# Substitutions in a nanobody against RelE

The binder covers a patch of the *Weissella confusa* addiction module toxin RelE where a strand and a short loop run alongside helices. Aliphatic side chains and a tyrosine form a hydrophobic surface, bordered by acidic residues on one side and a lysine on the other.

Target sequence: MEEQLTFPDGLKPVLPNVFLSRVTRFIADNDLKDISEDIYDELEAAVDFLAETNTLPPEYKLHLLVKQPWLGYLEFHLFDDILIIAKYNNRQNTFKFLWIKTHEELHDGNIE

Starting nanobody (VHH): DVQLQESGGGLVQAGGSLRLSCAASGSISNFFLMGWWRQAPGKEREFVARIFLFVHKKLADSVKGRFTISIDSAENTLALQMNRLKPEDTAVYYCFAQYEDEYWGQGTQVTVSS

The two are predicted to dock like this:
């Protein structure tokens, strides 16, 4: 019953250089080197789903964030406590990956 | 507005090797996904190899163990080393890179004779 967010055809996933840096730092800061290949595998799978189907499978739990400072951002789960924060631009039909965070990091409101 | 240009294709006997290169007009560091696809006559274009986020490499099962994908940041090029070539590797090989848009090279012909 929960409505799955979908986007117009031709959705463009975008992973800017700042996101690449954030993934590297996130893996180091959270001592996640032992699962780094799984993180990259799941990120690429998410990119493929977005590009091919204009949405993510329900398992990713893609949804809008509704509290400051994240109001207007999207969030989905790579794993139970590994979250991707993203932004949709309807003029360009782009899905831009911005942050990777744990739930604790998200709740602290740190946008760095 | 990015231009990709492949080089290194040609005719080679089975068991031989070739190295393809892909030069980009813009900085290759801007692309989160880069790779190689190929298309044989009468077939659909098929995946060969890619690098995701500059660190995560994947190769198609049909070429795993024989092909190697790499980036040369100093030369601003993407490379595909092809060893132990087989006649079924005969195809036009396309360089691919992605940022907001997808960019494709013009293709380079690889022909493997028996």
């Amino acid at each position: 019953m929960e409505e799955q967010l979908t986007f117009p055809d031709g959705l463009k996933p975008v992973l800017p250089n700042v996101f690449l840096s954030r993934v590297t730092r996130f893996i180091a800061d959270n001592d996640l080197k032992d699962i780094s290949e799984d993180i990259y595998d799941e990120l690429e799978a998410a990119v493929d789903f977005l590009a091919e189907t204009n949405t993510l499978p329900p398992e990713y739990k893609l949804h809008l964030l509704v509290k400051q400072p994240w109001l207007g951002y999207l969030e989905f789960h790579l794993f139970d406590d590994i979250l991707i924060i993203a932004k949709y631009n309807n003029r360009q039909n782009t899905f831009k990956f911005l942050w990777i965070k744990t739930h604790e990091e998200l709740h602290d409101g740190n946008i760095e | 507005d990015v231009q990709l240009q492949e080089s290194g294709g040609g005719l080679v006997q089975a068991g031989g090797s070739l190295r393809l290169s892909c030069a980009a007009s813009g900085s290759i560091s801007n692309f989160f996904l880069m790779g190689w696809w190929r298309q044989a006559p009468g077939k659909e274009r098929e995946f060969v190899a890619r690098i995701f986020l500059f660190v995560h490499k994947k190769l198609a099962d049909s070429v795993k163990g024989r092909f190697t994908i790499s980036i040369d940041s100093a030369e601003n090029t993407l490379a595909l080393q092809m060893n132990r070539l087989k006649p079924e590797d005969t195809a036009v090989y396309y360089c691919f890179a992605q940022y907001e848009d997808e960019y494709w090279g013009q293709g380079t012909q690889v022909t493997v004779s028996s």

All structures and outcomes here come from computation, not from experiment. Numbering is sequential along each chain and follows no antibody scheme.

## Design 1: R50K/F52N/V55L/D101Q

In the prediction, this mutant looks like a large step backward from the starting nanobody. Originally, F52 in CDR2 lies against target L15, L43, E44 and V47, and V55 meets target Y40. R50 and D101 form salt bridges with target E44 and K12, respectively. The mutant has no reliable modelled pose. Putting a small polar amide on a hydrophobic surface is a plausible cause, although F52N is not tested alone.

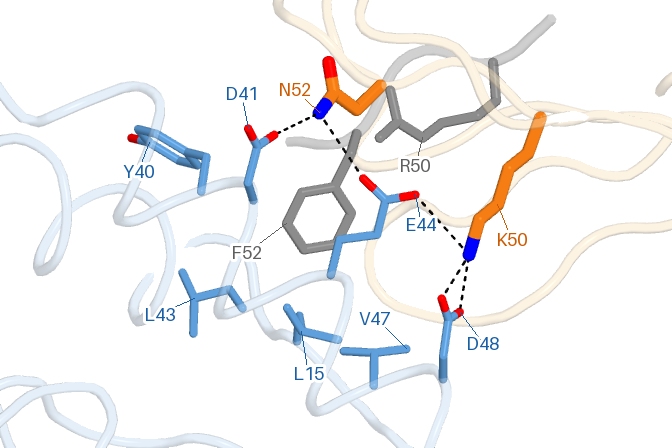
Binder F52N and R50K near target L15, L43, E44 and V47, with old side chains in gray, new ones in orange and target residues in blue. Dashes in these pictures mark polar contacts in a single prediction; the text counts only contacts that most of the models share.

## Design 2: F52R/D101A

If the starting binder acquires F52R/D101A, the complex is expected to be far less stable. Arginine brings charge to the hydrophobic site of F52, while alanine cannot pair with target K12. Either change could explain why the binder can no longer be placed with confidence.

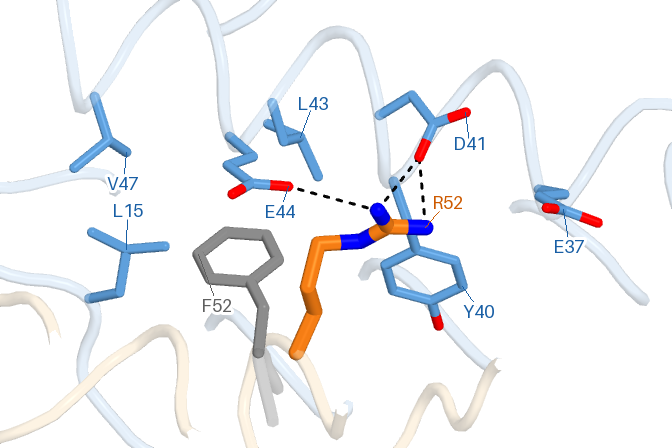
Binder F52R amid target L15, Y40, L43, E44 and V47.

## Design 3: E102K

Engineered into the starting binder, E102K tightens predicted binding. Neither glutamate nor lysine at this CDR3 position keeps a steady contact with RelE, so contacts do not explain the gain. The charge reversal may suit an acidic target at longer range. E102K is carried forward.

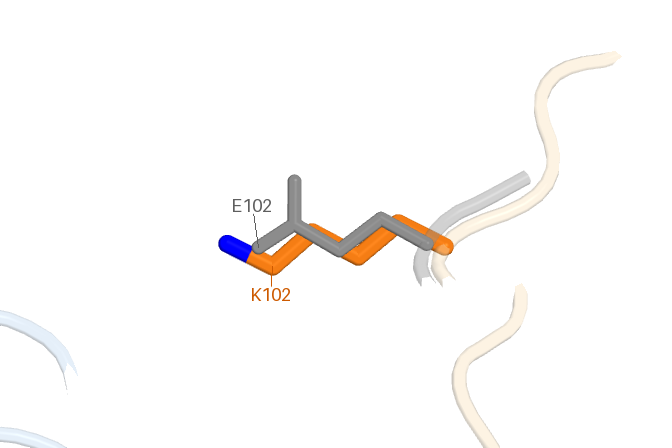
Binder E102K, with no target residue near enough to draw.

## Design 4: H56N

H56N is predicted to make a looser binder than the best design so far. In CDR2, histidine hydrogen-bonds to target E37 and D41 and rests against E37 and Y40. The smaller asparagine retains Y40 and D41 but loses E37, which probably accounts for the cost.

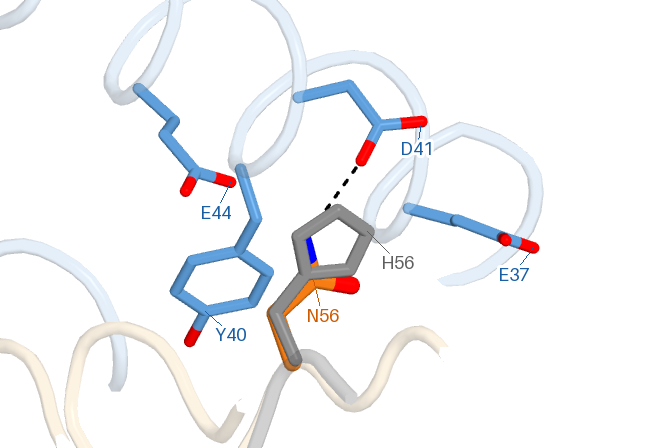
Binder H56N beside target E37, Y40 and D41.

## Design 5: S29N

The modelled S29N mutant looks about level with the best design so far and is not kept. This CDR1 position makes a backbone hydrogen bond to target N17 with either residue, and such a bond can be indifferent to the side chain.

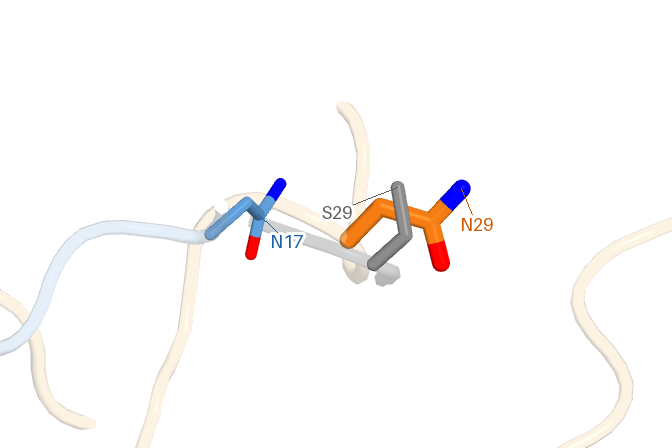
Binder S29N next to target N17.

## Design 6: F32I/L53M/K58R/D101E

With these substitutions, the computed complex is much less stable. Beforehand, F32 covers target P13, V14 and L15, and L53 touches target L15, L20 and Y40. K58 and D101 pair with target D41 and K12. The changes preserve charge and hydrophobic character, yet no dependable pose emerges, suggesting that shape matters at one or more of these sites.

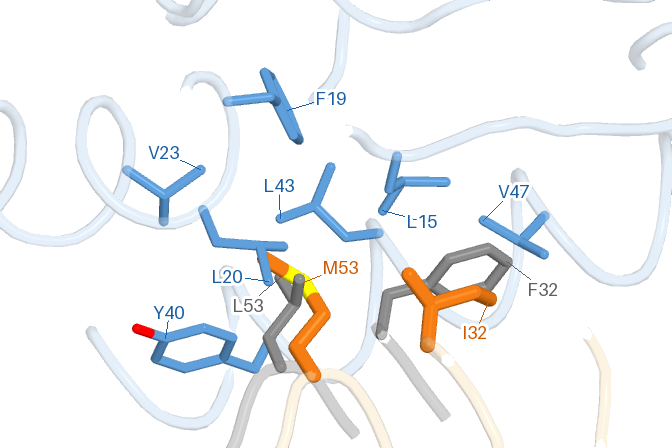
Binder L53M and F32I near target L15, L20, Y40 and V47.

## Design 7: N30Y/Q98F

Introduced into the best design so far, N30Y/Q98F loosens predicted binding. In CDR3, F98 reaches target P13 and A51, where glutamine had no lasting contact, and E100 gains contact with target K12. However, Y30 gives up a faint touch on target N17, and F32 loses target V14. The losses may outweigh the new packing, but neither substitution can be judged separately.

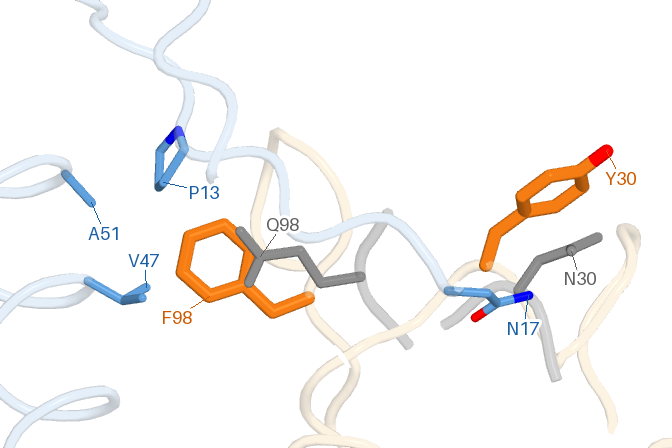
Binder Q98F and N30Y with target P13, N17, V47 and A51.

## Design 8: H56D

H56D likely makes a far looser binder, according to the prediction, and leaves no trustworthy pose. Aspartate places a negative charge where histidine bonded to target E37 and D41. Repulsion between carboxylates would explain why it fares worse than neutral asparagine, which is similar in size.

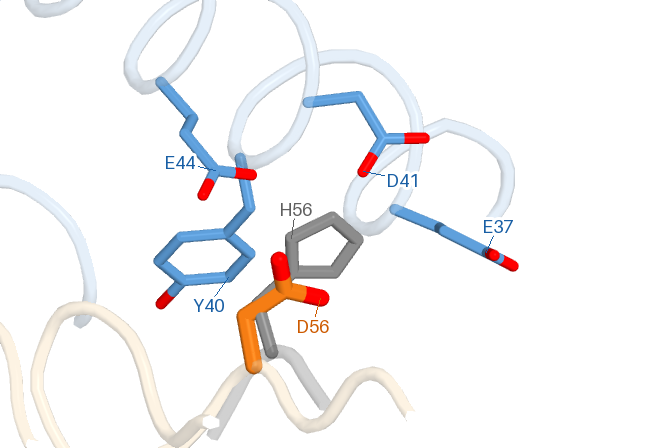
Binder H56D beside target E37, Y40, D41 and E44.

## Design 9: F54V/H56R

This mutant looks like a major setback in the model, with its placement on RelE unresolved. Valine shortens the CDR2 side chain that lay on target L20. Arginine complements the charge of target E37 and D41 but may be too long for the histidine site. The two effects cannot be separated.

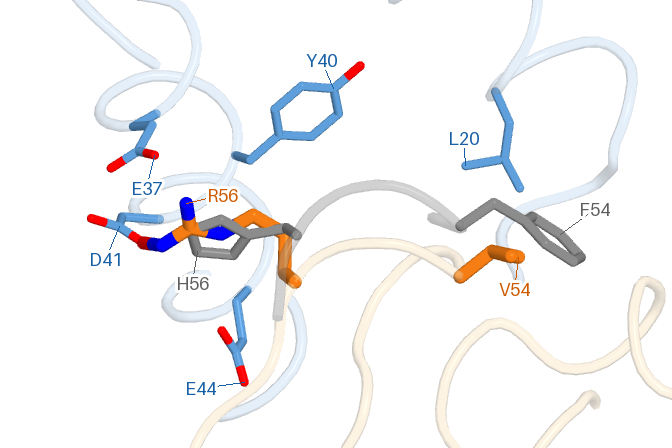
Binder H56R and F54V near target L20, E37, Y40 and D41.

## Design 10: L53Y/Y99N

Once the binder carries L53Y/Y99N, a far less stable complex is predicted, without a convincing pose. L53 sits among target L15, L20 and Y40, whereas Y99 only grazes target P13. Crowding by the larger tyrosine at position 53 is therefore a reasonable, though unproven, explanation.

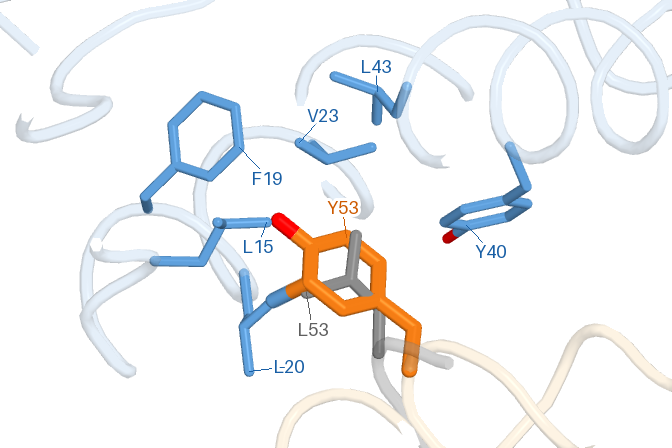
Binder L53Y among target L15, F19, L20 and Y40.

## Design 11: H56N/Q98W

Built into the best design so far, H56N/Q98W strengthens computed binding. W98 spreads over target P13, V47 and A51, a nonpolar patch that glutamine did not engage. N56 keeps contact with target Y40 but lacks the histidine's hydrogen bonds. Elsewhere, F52 gains target Y40 and F32 loses target V14.

Because H56N alone is unfavorable in the same background, the gain can be assigned to Q98W, whose broad indole ring presumably buries more hydrophobic surface. Both substitutions are carried forward.

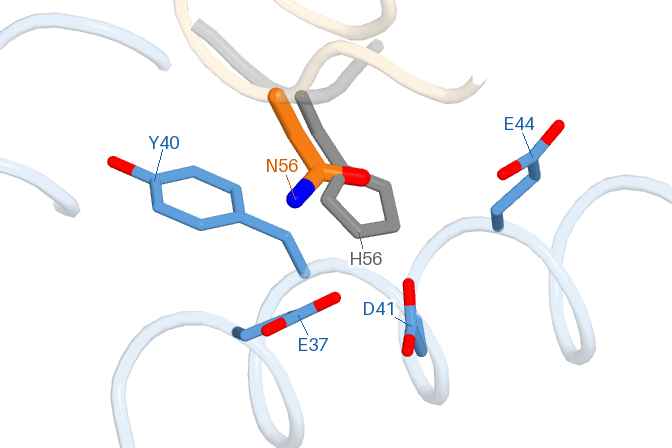
Binder H56N with target E37, Y40, D41 and E44.

## Design 12: K58L/D101Y

K58L/D101Y is expected to give a weaker binder than the best design so far. Position 58 has no persistent target contact here, before or after. Y101 still lies against target K12 but cannot reproduce the salt bridge made by aspartate, which is the likeliest source of the loss.

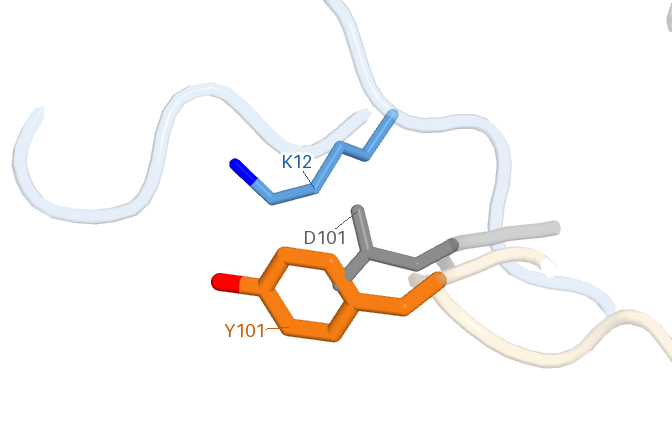
Binder D101Y next to target K12.

## Design 13: W98Q/E100V

The W98Q/E100V mutant looks much worse in the calculation. Glutamine abandons the packing on target P13, V47 and A51, and F32 trades target V47 for V14. Valine at position 100 touches target V14, as glutamate does. The result fits an important role for W98, although E100V may also contribute.

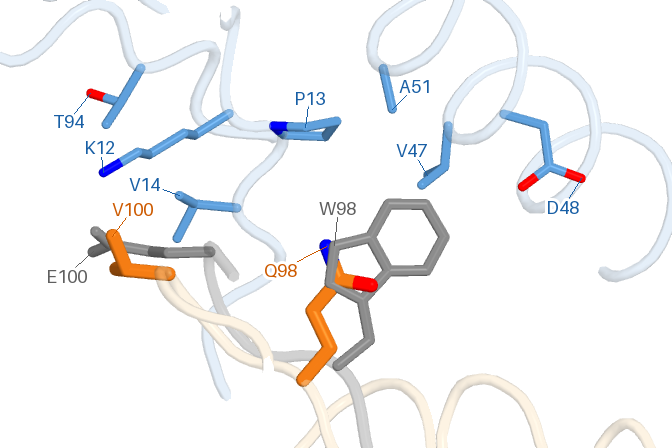
Binder E100V and W98Q near target P13, V14, V47 and A51.

## Design 14: F32Y/L53Y

If the binder takes on F32Y/L53Y, the modelled complex becomes far less stable and has no well-defined pose. F32 previously meets target L15 and V47, and L53 meets target L15 and Y40. Both tyrosines bring hydroxyl groups to largely nonpolar sites, which may be costly. L53Y again accompanies a large loss, but again not alone.

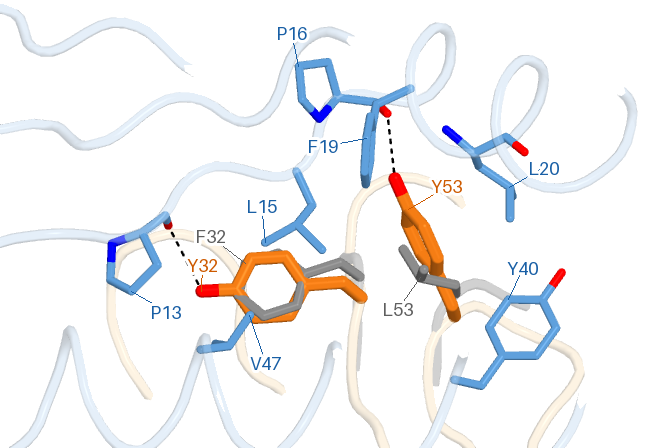
Binder L53Y and F32Y around target L15, L20, Y40 and V47.

## Design 15: S29N/F54Q

Added to the best design so far, S29N/F54Q improves predicted affinity. Q54 preserves the contact with target L20 and adds a hydrogen bond to target N17, which a phenyl ring cannot supply. Position 29 goes from a backbone hydrogen bond with N17 to a marginal touch. Since S29N alone made little difference earlier, F54Q is the probable cause. Both are kept.

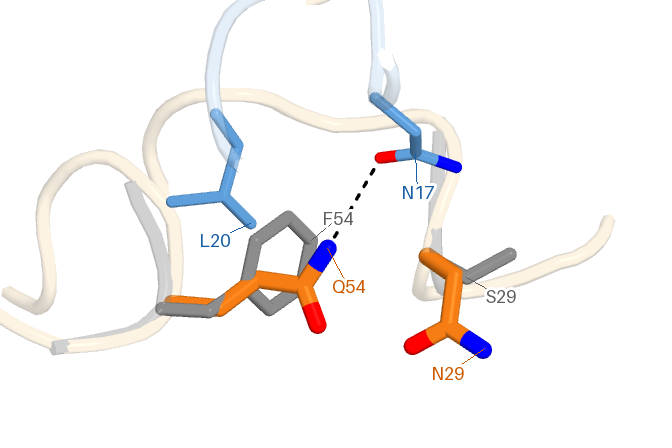
Binder F54Q and S29N beside target N17 and L20.

## Design 16: L53I

By computation, L53I likely makes a looser binder. Isoleucine retains target Y40 but exchanges L15 for L20, while the neighboring binder residue Q54 loses both target N17 and L20. Moving the branch closer to the backbone apparently disturbs the local fit, even at unchanged size.

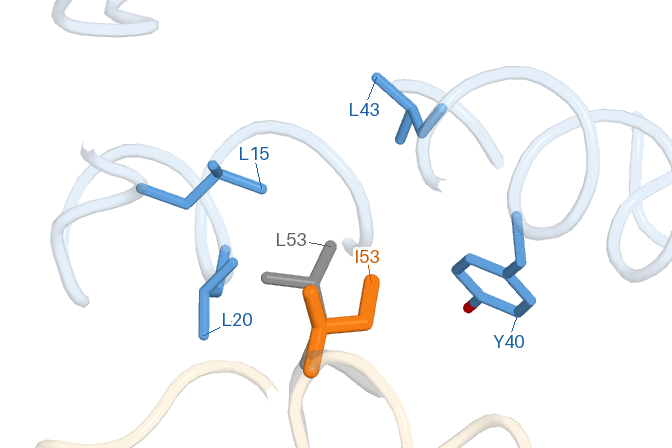
Binder L53I among target L15, L20, Y40 and L43.

## Design 17: I28V/R50K/K57I/Y99D

This mutant looks like an improvement in predicted binding, and all four substitutions are retained. K50 maintains arginine's packing and salt bridge with target E44. Positions 28 and 57 make no steady target contact in either form, and position 99 shifts a glancing touch from target V14 to P13. Binder K58 gains a salt bridge with target E37. That indirect change may help, but no single substitution can take the credit.

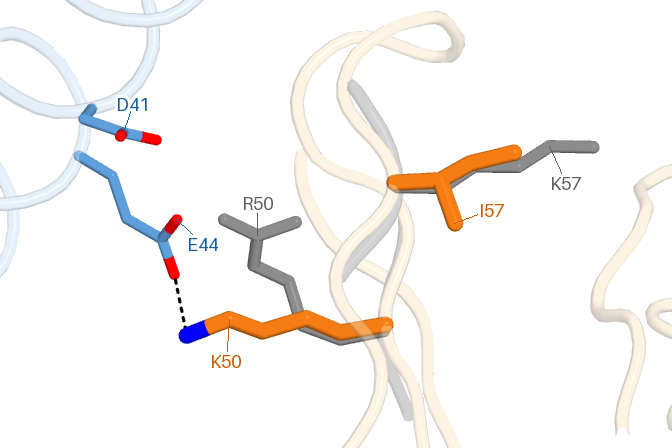
Binder R50K and K57I with target D41 and E44.

## Design 18: L33F/V55G

With L33F/V55G, the complex is expected to be much less stable, and its geometry is uncertain. L33 in CDR1 rests on target E44, where phenylalanine may be too bulky. Glycine removes the side chain that meets target Y40 and may make CDR2 more flexible.

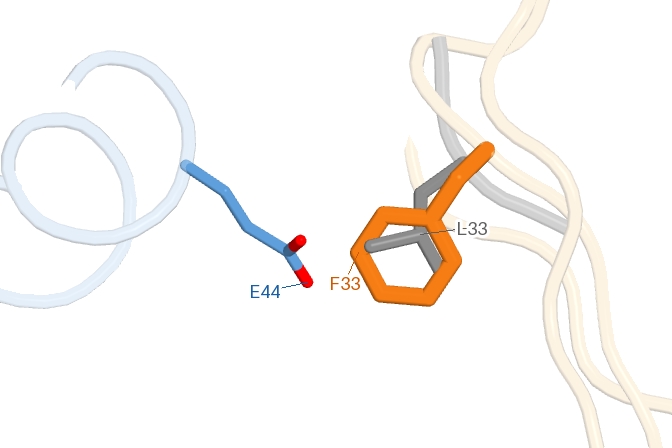
Binder L33F near target E44, with the variant laid onto the earlier design's pose.

## What RelE wants from a binder

The best design overall is design 17, which is predicted to bind far better than the start. It carries I28V/S29N/R50K/F54Q/H56N/K57I/Q98W/Y99D/E102K.

Final sequence: DVQLQESGGGLVQAGGSLRLSCAASGSVNNFFLMGWWRQAPGKEREFVAKIFLQVNIKLADSVKGRFTISIDSAENTLALQMNRLKPEDTAVYYCFAWDEDKYWGQGTQVTVSS

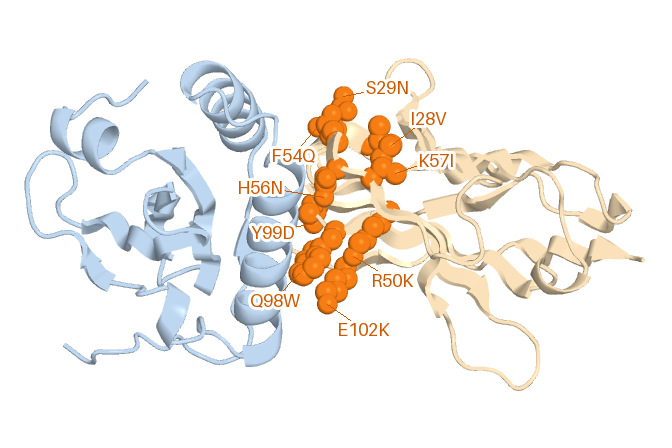
The final complex, with the target in pale blue, the binder in pale orange and side chains that differ from the start as orange spheres.

The predictions favor a closely fitted hydrophobic center. Binder F32, F52, L53 and V55 together cover target L15, Y40, L43 and V47, and tryptophan at position 98 extends the cover to target P13 and A51.

Around that center, they favor complementary polar groups. Positive residues at binder positions 50 and 58 face target E44, E37 and D41, and D101 pairs with target K12. Glutamine at position 54 hydrogen-bonds to target N17. Position 56 suits a compact hydrogen-bond donor: the final design has asparagine, although histidine does better in the direct comparison.

The clearest changes to avoid are aspartate at position 56 and isoleucine at position 53. Evidence from combined substitutions also argues against polar residues at 52, tyrosine at 53, and giving up W98 or the salt bridge of D101.